# Designing a minibinder for Chromobox-like protein 3

The target is Chromobox-like protein 3 from Ascaridoidea, possibly a single domain of it.

Target sequence: MDDVEGFDRGLEPQEIVGAMRSNDGEVKMLIKWKGCEEHDAVHAKLANERCPQLVIKFYEQRLQRNSCTRA

Starting binder: SSFFKEMAEMLKDQFNYLMKMAKRKGEEVEAEMKIKMKEDGEELEIEIEMKLKGKGILSKMMKRVIRLMELVKEMANQ

Structure prediction before any mutation:
Amino acid sequence: MDDVEGFDRGLEPQEIVGAMRSNDGEVKMLIKWKGCEEHDAVHAKLANERCPQLVIKFYEQRLQRNSCTRA
Amino acid sequence: SSFFKEMAEMLKDQFNYLMKMAKRKGEEVEAEMKIKMKEDGEELEIEIEMKLKGKGILSKMMKRVIRLMELVKEMANQ
Repeated sequence: MDDVEGFDRGLEPQEIVGAMRSNDGEVKMLIKWKGCEEHDAVHAKLANERCPQLVIKFYEQRLQRNSCTRA
Repeated sequence: SSFFKEMAEMLKDQFNYLMKMAKRKGEEVEAEMKIKMKEDGEELEIEIEMKLKGKGILSKMMKRVIRLMELVKEMANQ
């Protein structure tokens, strides 16, 4: 809420590595930035505005990991 | 399970974000996604009605979301 995130610093998102839902139902996406070791939690609305293709890829990867029973 | 239910909700939300963005950017798009989910014991039933007409880049992303939602339905119904 108060933190500067990578979009504000001109960084390019590399991938989304996680998602979390707060008690009020709001979703935040954890973004890995190109050339930066730090991750930022970014509201899903902003992630979908700026890098919707990465959000889709994140959901696709979660489904693939869960569907592969490894069995 | 709660995983497939949550994925369906997230994909529905993403479909709506993309539709809103497409309309705001002036892409011609006709899109609709109606989802009903019912849990019966350990089983999750998902009913989906989806409609998408459009040729822009956001419409292509919405088609990917539709395919993912269809996969969620298939996996949940197994």

All structures and binding outcomes here are computed predictions, not measurements.

## The charged edge at target K45 and R21

Problem: The starting binder is the first reference, the design to beat. Its Y17, in the first helix, rests against target K45 and N48. Would I regret ordering Y17->D?

Solution: No, predicted binding improves, and this design becomes the reference. Aspartate keeps both neighbours and adds a salt bridge to target K45 and a hydrogen bond to N48, which probably explains the gain.

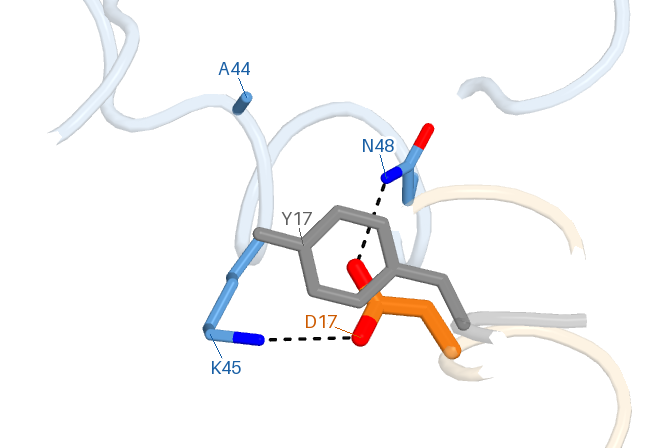
Y17->D beside target K45 and N48, with the old side chain gray, the new one orange and target residues blue. These views use one predicted model apiece and draw its polar contacts as dashes; a bond that most other predictions lack is treated as absent in the text.

Problem: Binder E9, in the same helix, forms a salt bridge with target R21. Is E9->R harmful or helpful?

Solution: Neither, apparently: predicted binding is about the same, and the reference stays. The new arginine only grazes target R21, suggesting that the lost bridge contributes little.

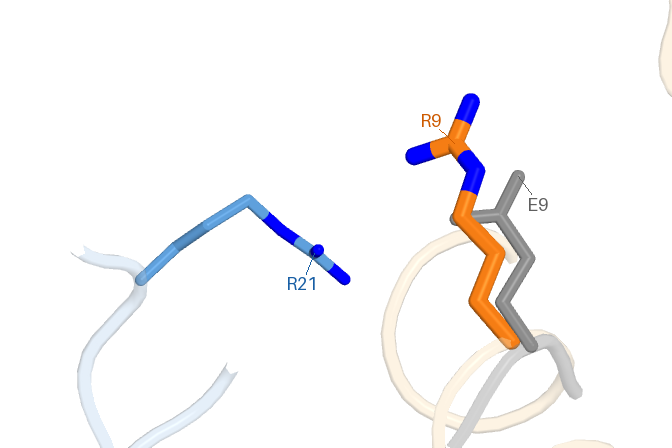
E9->R beside target R21.

## The patch around target I56, Y59 and L63

Problem: Binder V65, in the second helix, sits against target I56. Which direction does binding move with V65->F?

Solution: Sharply downward, in the prediction. Phenylalanine reaches target V55, I56 and Y59, but binder E9 and D17 lose their salt bridges as other contacts form. The bulky ring probably shifts how the binder sits.

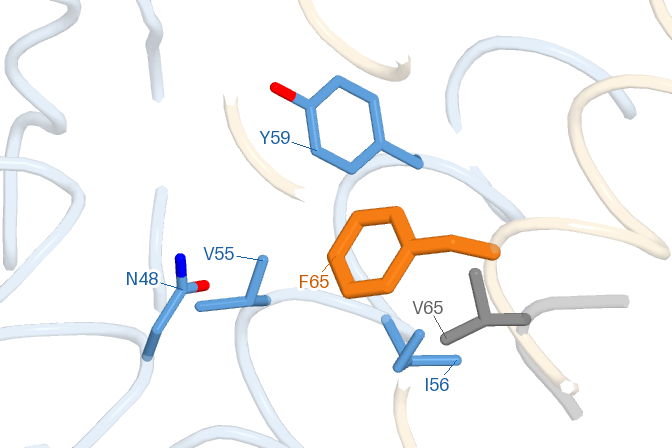
V65->F among target V55, I56 and Y59.

Problem: Binder M7 touches target Y59 and L63, binder M21 touches target E49, and binder L71, in the second helix, touches target L63. Would I regret ordering M7->I, M21->R and L71->Y together?

Solution: Probably; predicted binding gets far worse. Binder I7 and Y71 keep the old partners, with Y71 adding a hydrogen bond to target S67, and binder R21 bonds to the backbone of target N48 and E49. However, binder F3 loses target L63 and binder Q14 loses target Y59. Disturbed packing may outweigh the new bonds.

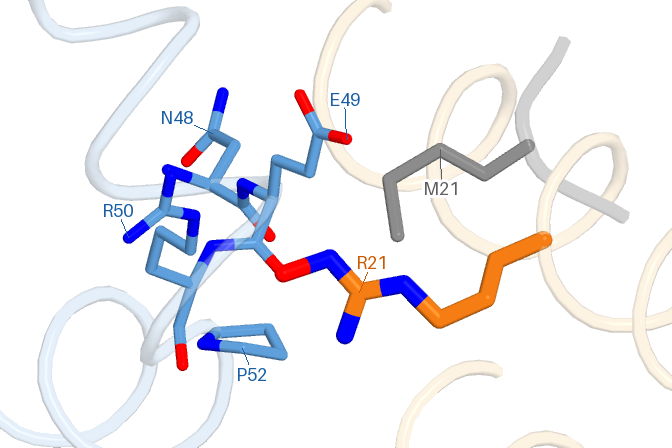
M21->R near target N48, E49 and P52.

Problem: At the start of the first helix, binder F3 lies against target R62, L63 and N66, while binder F4 brushes N66. Binder L71 contacts target L63. Are F3->Y, F4->T and L71->A jointly harmful or helpful?

Solution: Harmful, the prediction says. Binder Y3 only skims target R62, and T4 and A71 have no lasting partners. Reduced coverage of target L63 is a plausible cause, though no replacement is tested alone.

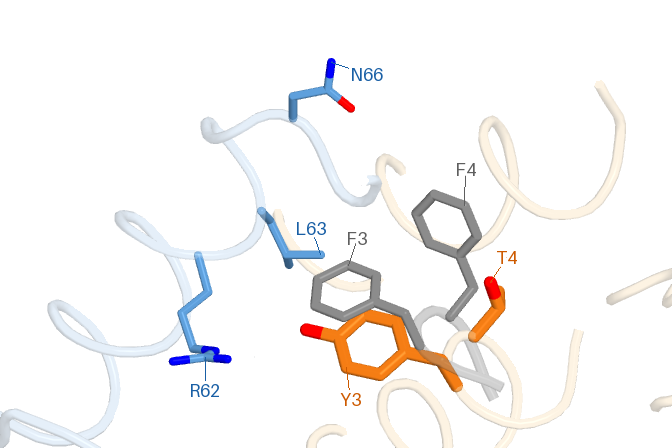
F3->Y and F4->T near target R62, L63 and N66.

## The polar rim at target E60, K45 and N48

Problem: Binder R64, in the second helix, touches target I56 and forms a salt bridge with E60. Which direction does binding move with R64->Q?

Solution: Nowhere much; the prediction stays about flat, and the reference still carries only Y17->D. Glutamine keeps the contact with target I56, so the bridge appears dispensable.

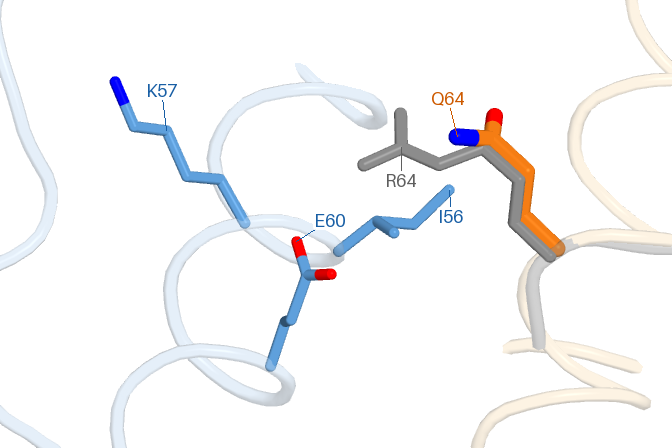
R64->Q beside target I56 and E60.

Problem: Binder M7 contacts target Y59 and L63, binder D17 bonds to target K45 and N48, and binder M21 meets target E49. Would I regret ordering M7->Y, D17->Y and M21->Y?

Solution: Probably; expected binding is far worse. The binder cannot be placed reliably, so contacts offer no explanation. Losing the aspartate while adding three large rings may be too much for this face.

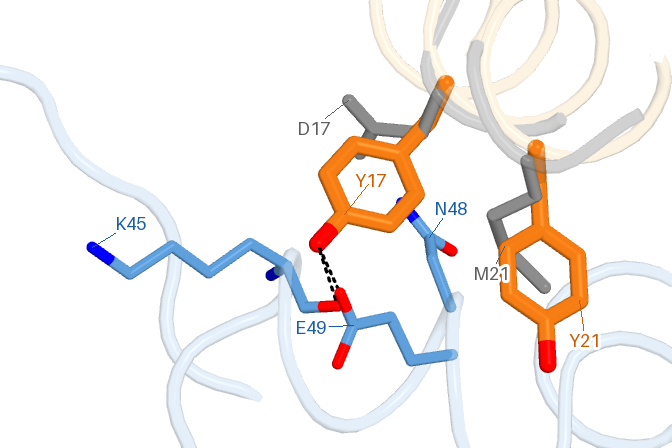
D17->Y and M21->Y with target K45, N48 and E49.

Problem: Binder D17 pairs with target K45 and N48. In the second helix, binder K60 has no stable partner, while binder M61 touches target P52 and I56. Is combining D17->Y, K60->R and M61->L harmful or helpful?

Solution: Harmful, as modelled. Binder R60 remains unengaged and L61 keeps methionine's partners. Binder Y17 touches target K45 and N48 without the salt bridge or hydrogen bond. Given the first design, that reversal is the likeliest cause.

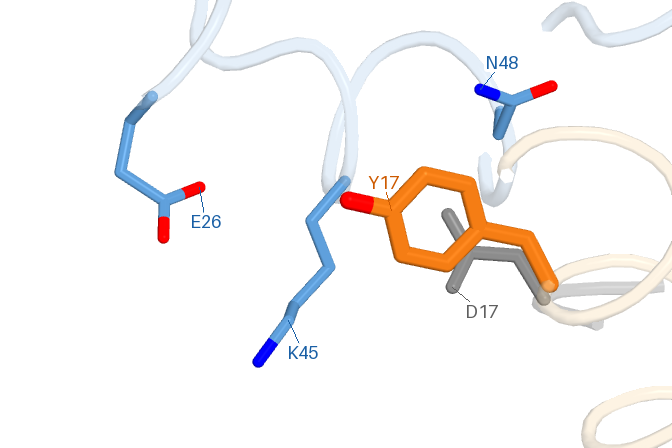
D17->Y beside target K45 and N48.

## The centre, from target N48 to L63

Problem: Binder L11 touches target Y59. Binder Q14 hydrogen-bonds to target N48 and meets V55 and Y59, and binder L68 lies against target E60 and L63. Which direction does binding move with L11->I, Q14->K and L68->F?

Solution: Steeply downward, by prediction, with no dependable bound arrangement to inspect. A partly buried charge or crowding could be responsible, but the replacements cannot be separated.

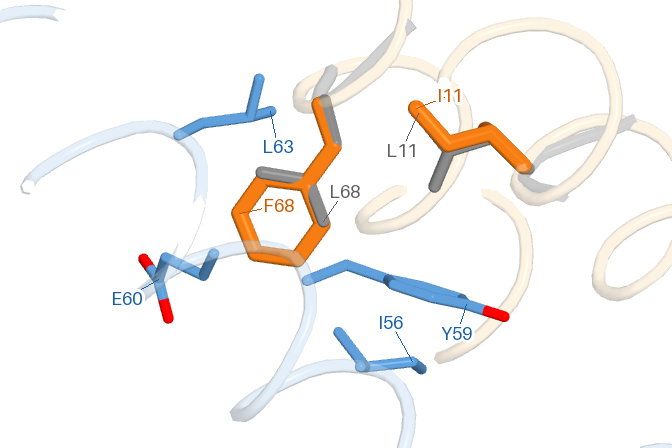
L68->F and L11->I, laid onto the reference's pose, near target Y59, E60 and L63.

Problem: Binder L68 reaches from the second helix to target E60 and L63. Would I regret ordering L68->K alone?

Solution: Probably; computed binding gets worse. Lysine touches the same residues but forms no salt bridge with target E60. It likely brings an uncompensated charge to a spot better suited to leucine.

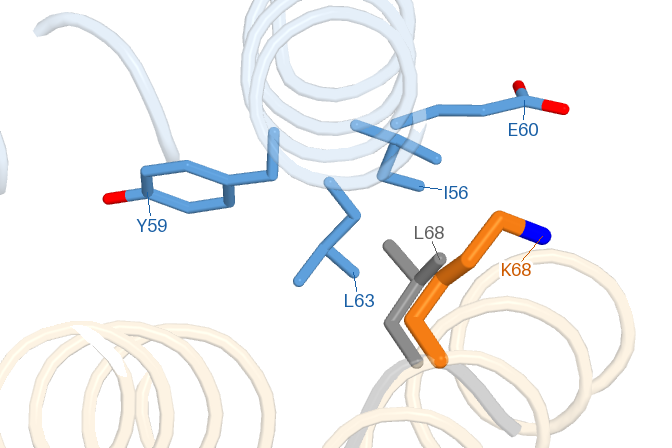
L68->K beside target E60 and L63.

Problem: In the first helix, binder E6 has no regular partner, binder L11 touches target Y59, and binder M21 touches target E49. Are E6->W, L11->Q and M21->N together harmful or helpful?

Solution: Harmful to predicted binding, apparently. Tryptophan reaches target A19 and Y59, glutamine stays on Y59, and asparagine hydrogen-bonds to the backbone of target N48. Meanwhile binder M7 loses target L63. Making two hydrophobic contacts polar may cost more than tryptophan supplies.

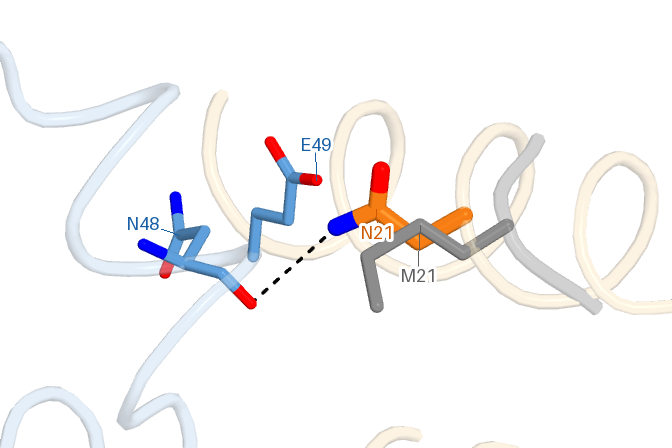
M21->N beside target N48 and E49.

Problem: Binder F4 grazes target N66, binder E6 lacks a lasting contact, and binder L11 rests on target Y59. Which direction does binding move with F4->Y, E6->K and L11->P?

Solution: Far downward, in the prediction, and no trustworthy complex emerges. Proline may break the first helix, although that inference comes from general chemistry alone.

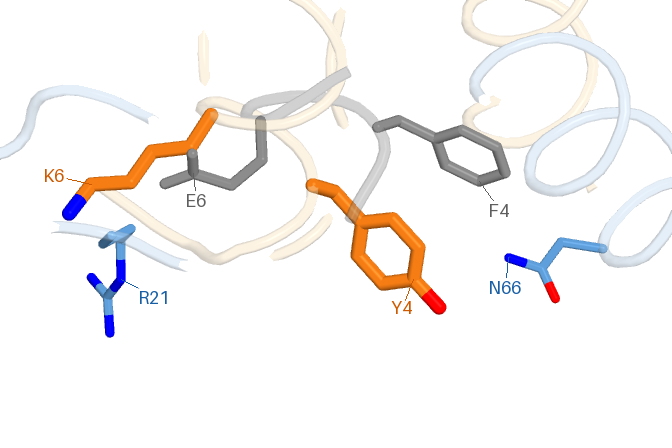
E6->K and F4->Y with target R21 and N66.

Problem: Binder Q14, midway along the first helix, hydrogen-bonds to target N48 and touches V55 and Y59. Would I regret ordering Q14->S?

Solution: Not really; predicted binding is roughly unchanged, and the reference stays. Serine hydrogen-bonds to target N48 and Y59 and still touches Y59, perhaps offsetting its lost contact with V55.

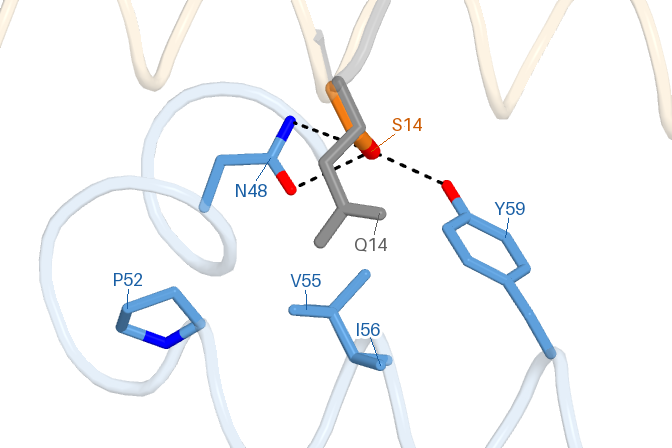
Q14->S among target N48, V55 and Y59.

Problem: Binder Q14 meets target N48, V55 and Y59, whereas binder E45, in the second strand, and I57, in the second helix, make no persistent target contact. Is combining Q14->L, E45->T and I57->E harmful or helpful?

Solution: Helpful, the prediction says, and all three replacements join Y17->D in the reference. Leucine gives up the hydrogen bond but keeps the same neighbours, while binder T45 and E57 remain unengaged. A nonpolar side chain plausibly suits target V55 and Y59, though no design isolates its contribution.

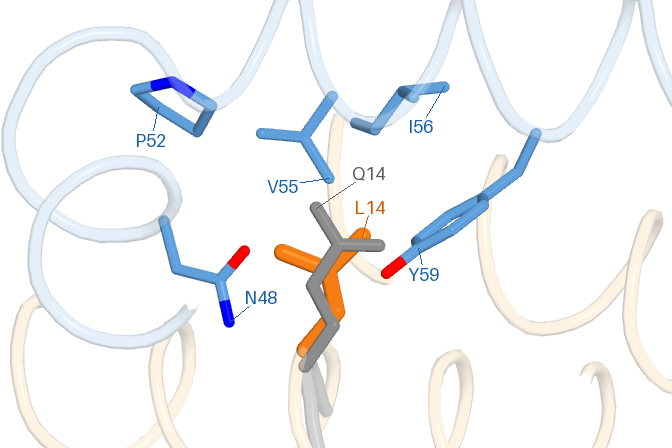
Q14->L among target N48, V55 and Y59.

## Target P52 and the flanks

Problem: In this reference, binder E6 forms a salt bridge with target R21, binder L18 touches target P52, and binder V72, in the second helix, touches target L63. Which direction does binding move with E6->M, L18->S and V72->R?

Solution: Strongly downward, as computed. The binder's placement is too uncertain to read contacts from. Losing hydrophobic side chains from both helices, along with an acidic partner for target R21, could account for it.

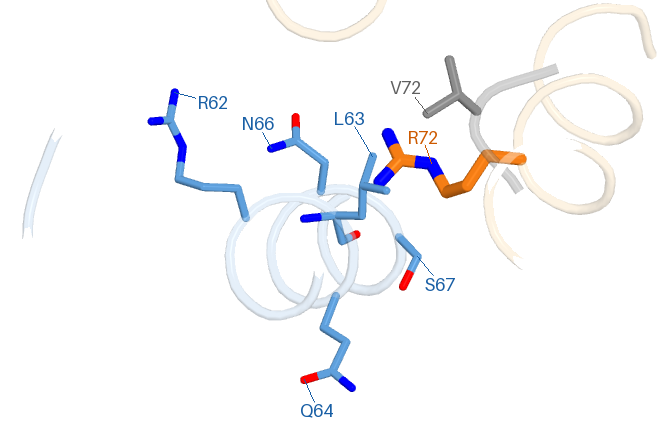
V72->R near target L63, N66 and S67.

Problem: Along the first helix, binder D17 bonds to target K45 and N48, binder L18 meets target P52, and binder R24 forms a salt bridge with target E49. Would I regret ordering D17->S, L18->I and R24->A?

Solution: Probably; predicted binding gets worse. Isoleucine keeps target P52, but serine only brushes N48 and E49, and alanine has no steady partner. Distant binder F3 also loses its contacts. Removing both salt bridges may let the helix shift.

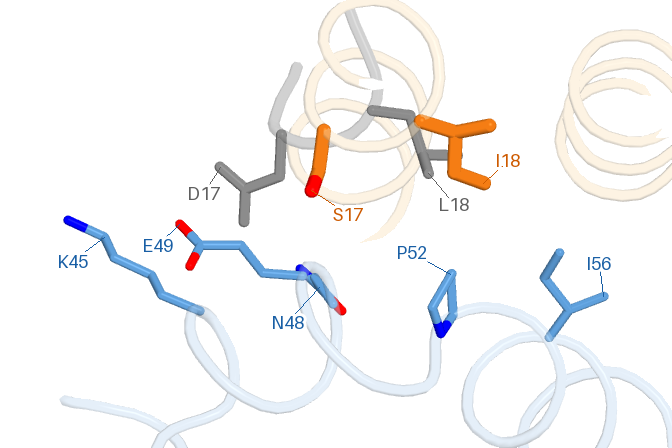
D17->S and L18->I near target K45, N48, E49 and P52.

## The whole interface

The best design carries Y17->D, Q14->L, E45->T and I57->E. It is predicted to bind far better than the start, with a confidently modelled interface.

Final binder: SSFFKEMAEMLKDLFNDLMKMAKRKGEEVEAEMKIKMKEDGEELTIEIEMKLKGKGELSKMMKRVIRLMELVKEMANQ

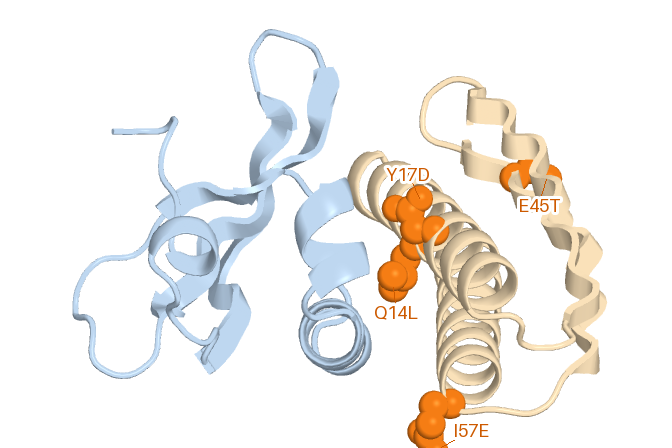
The final complex, with the target pale blue, the binder pale orange and side chains that differ from the start as orange spheres.

The predictions favor two helices presenting a hydrophobic face to target P52, V55, I56, Y59 and L63. Binder F3, M7, M10, L11, L14 and L18 supply one side, and M61, V65, L68, L71 and V72 the other. Single replacements support compact valine over phenylalanine at binder position 65 and leucine over lysine at 68. Position 14 tolerates serine, and the case for leucine there rests on a combined design.

At the rim, the predictions favor aspartate at binder position 17, paired with target K45 and N48. The salt bridges from binder E9 and R64 each appear optional, while that from R24 is never tested alone. The predictions argue against crowding target I56, uncovering target L63, adding charge to the hydrophobic face and, more tentatively, putting proline in the first helix.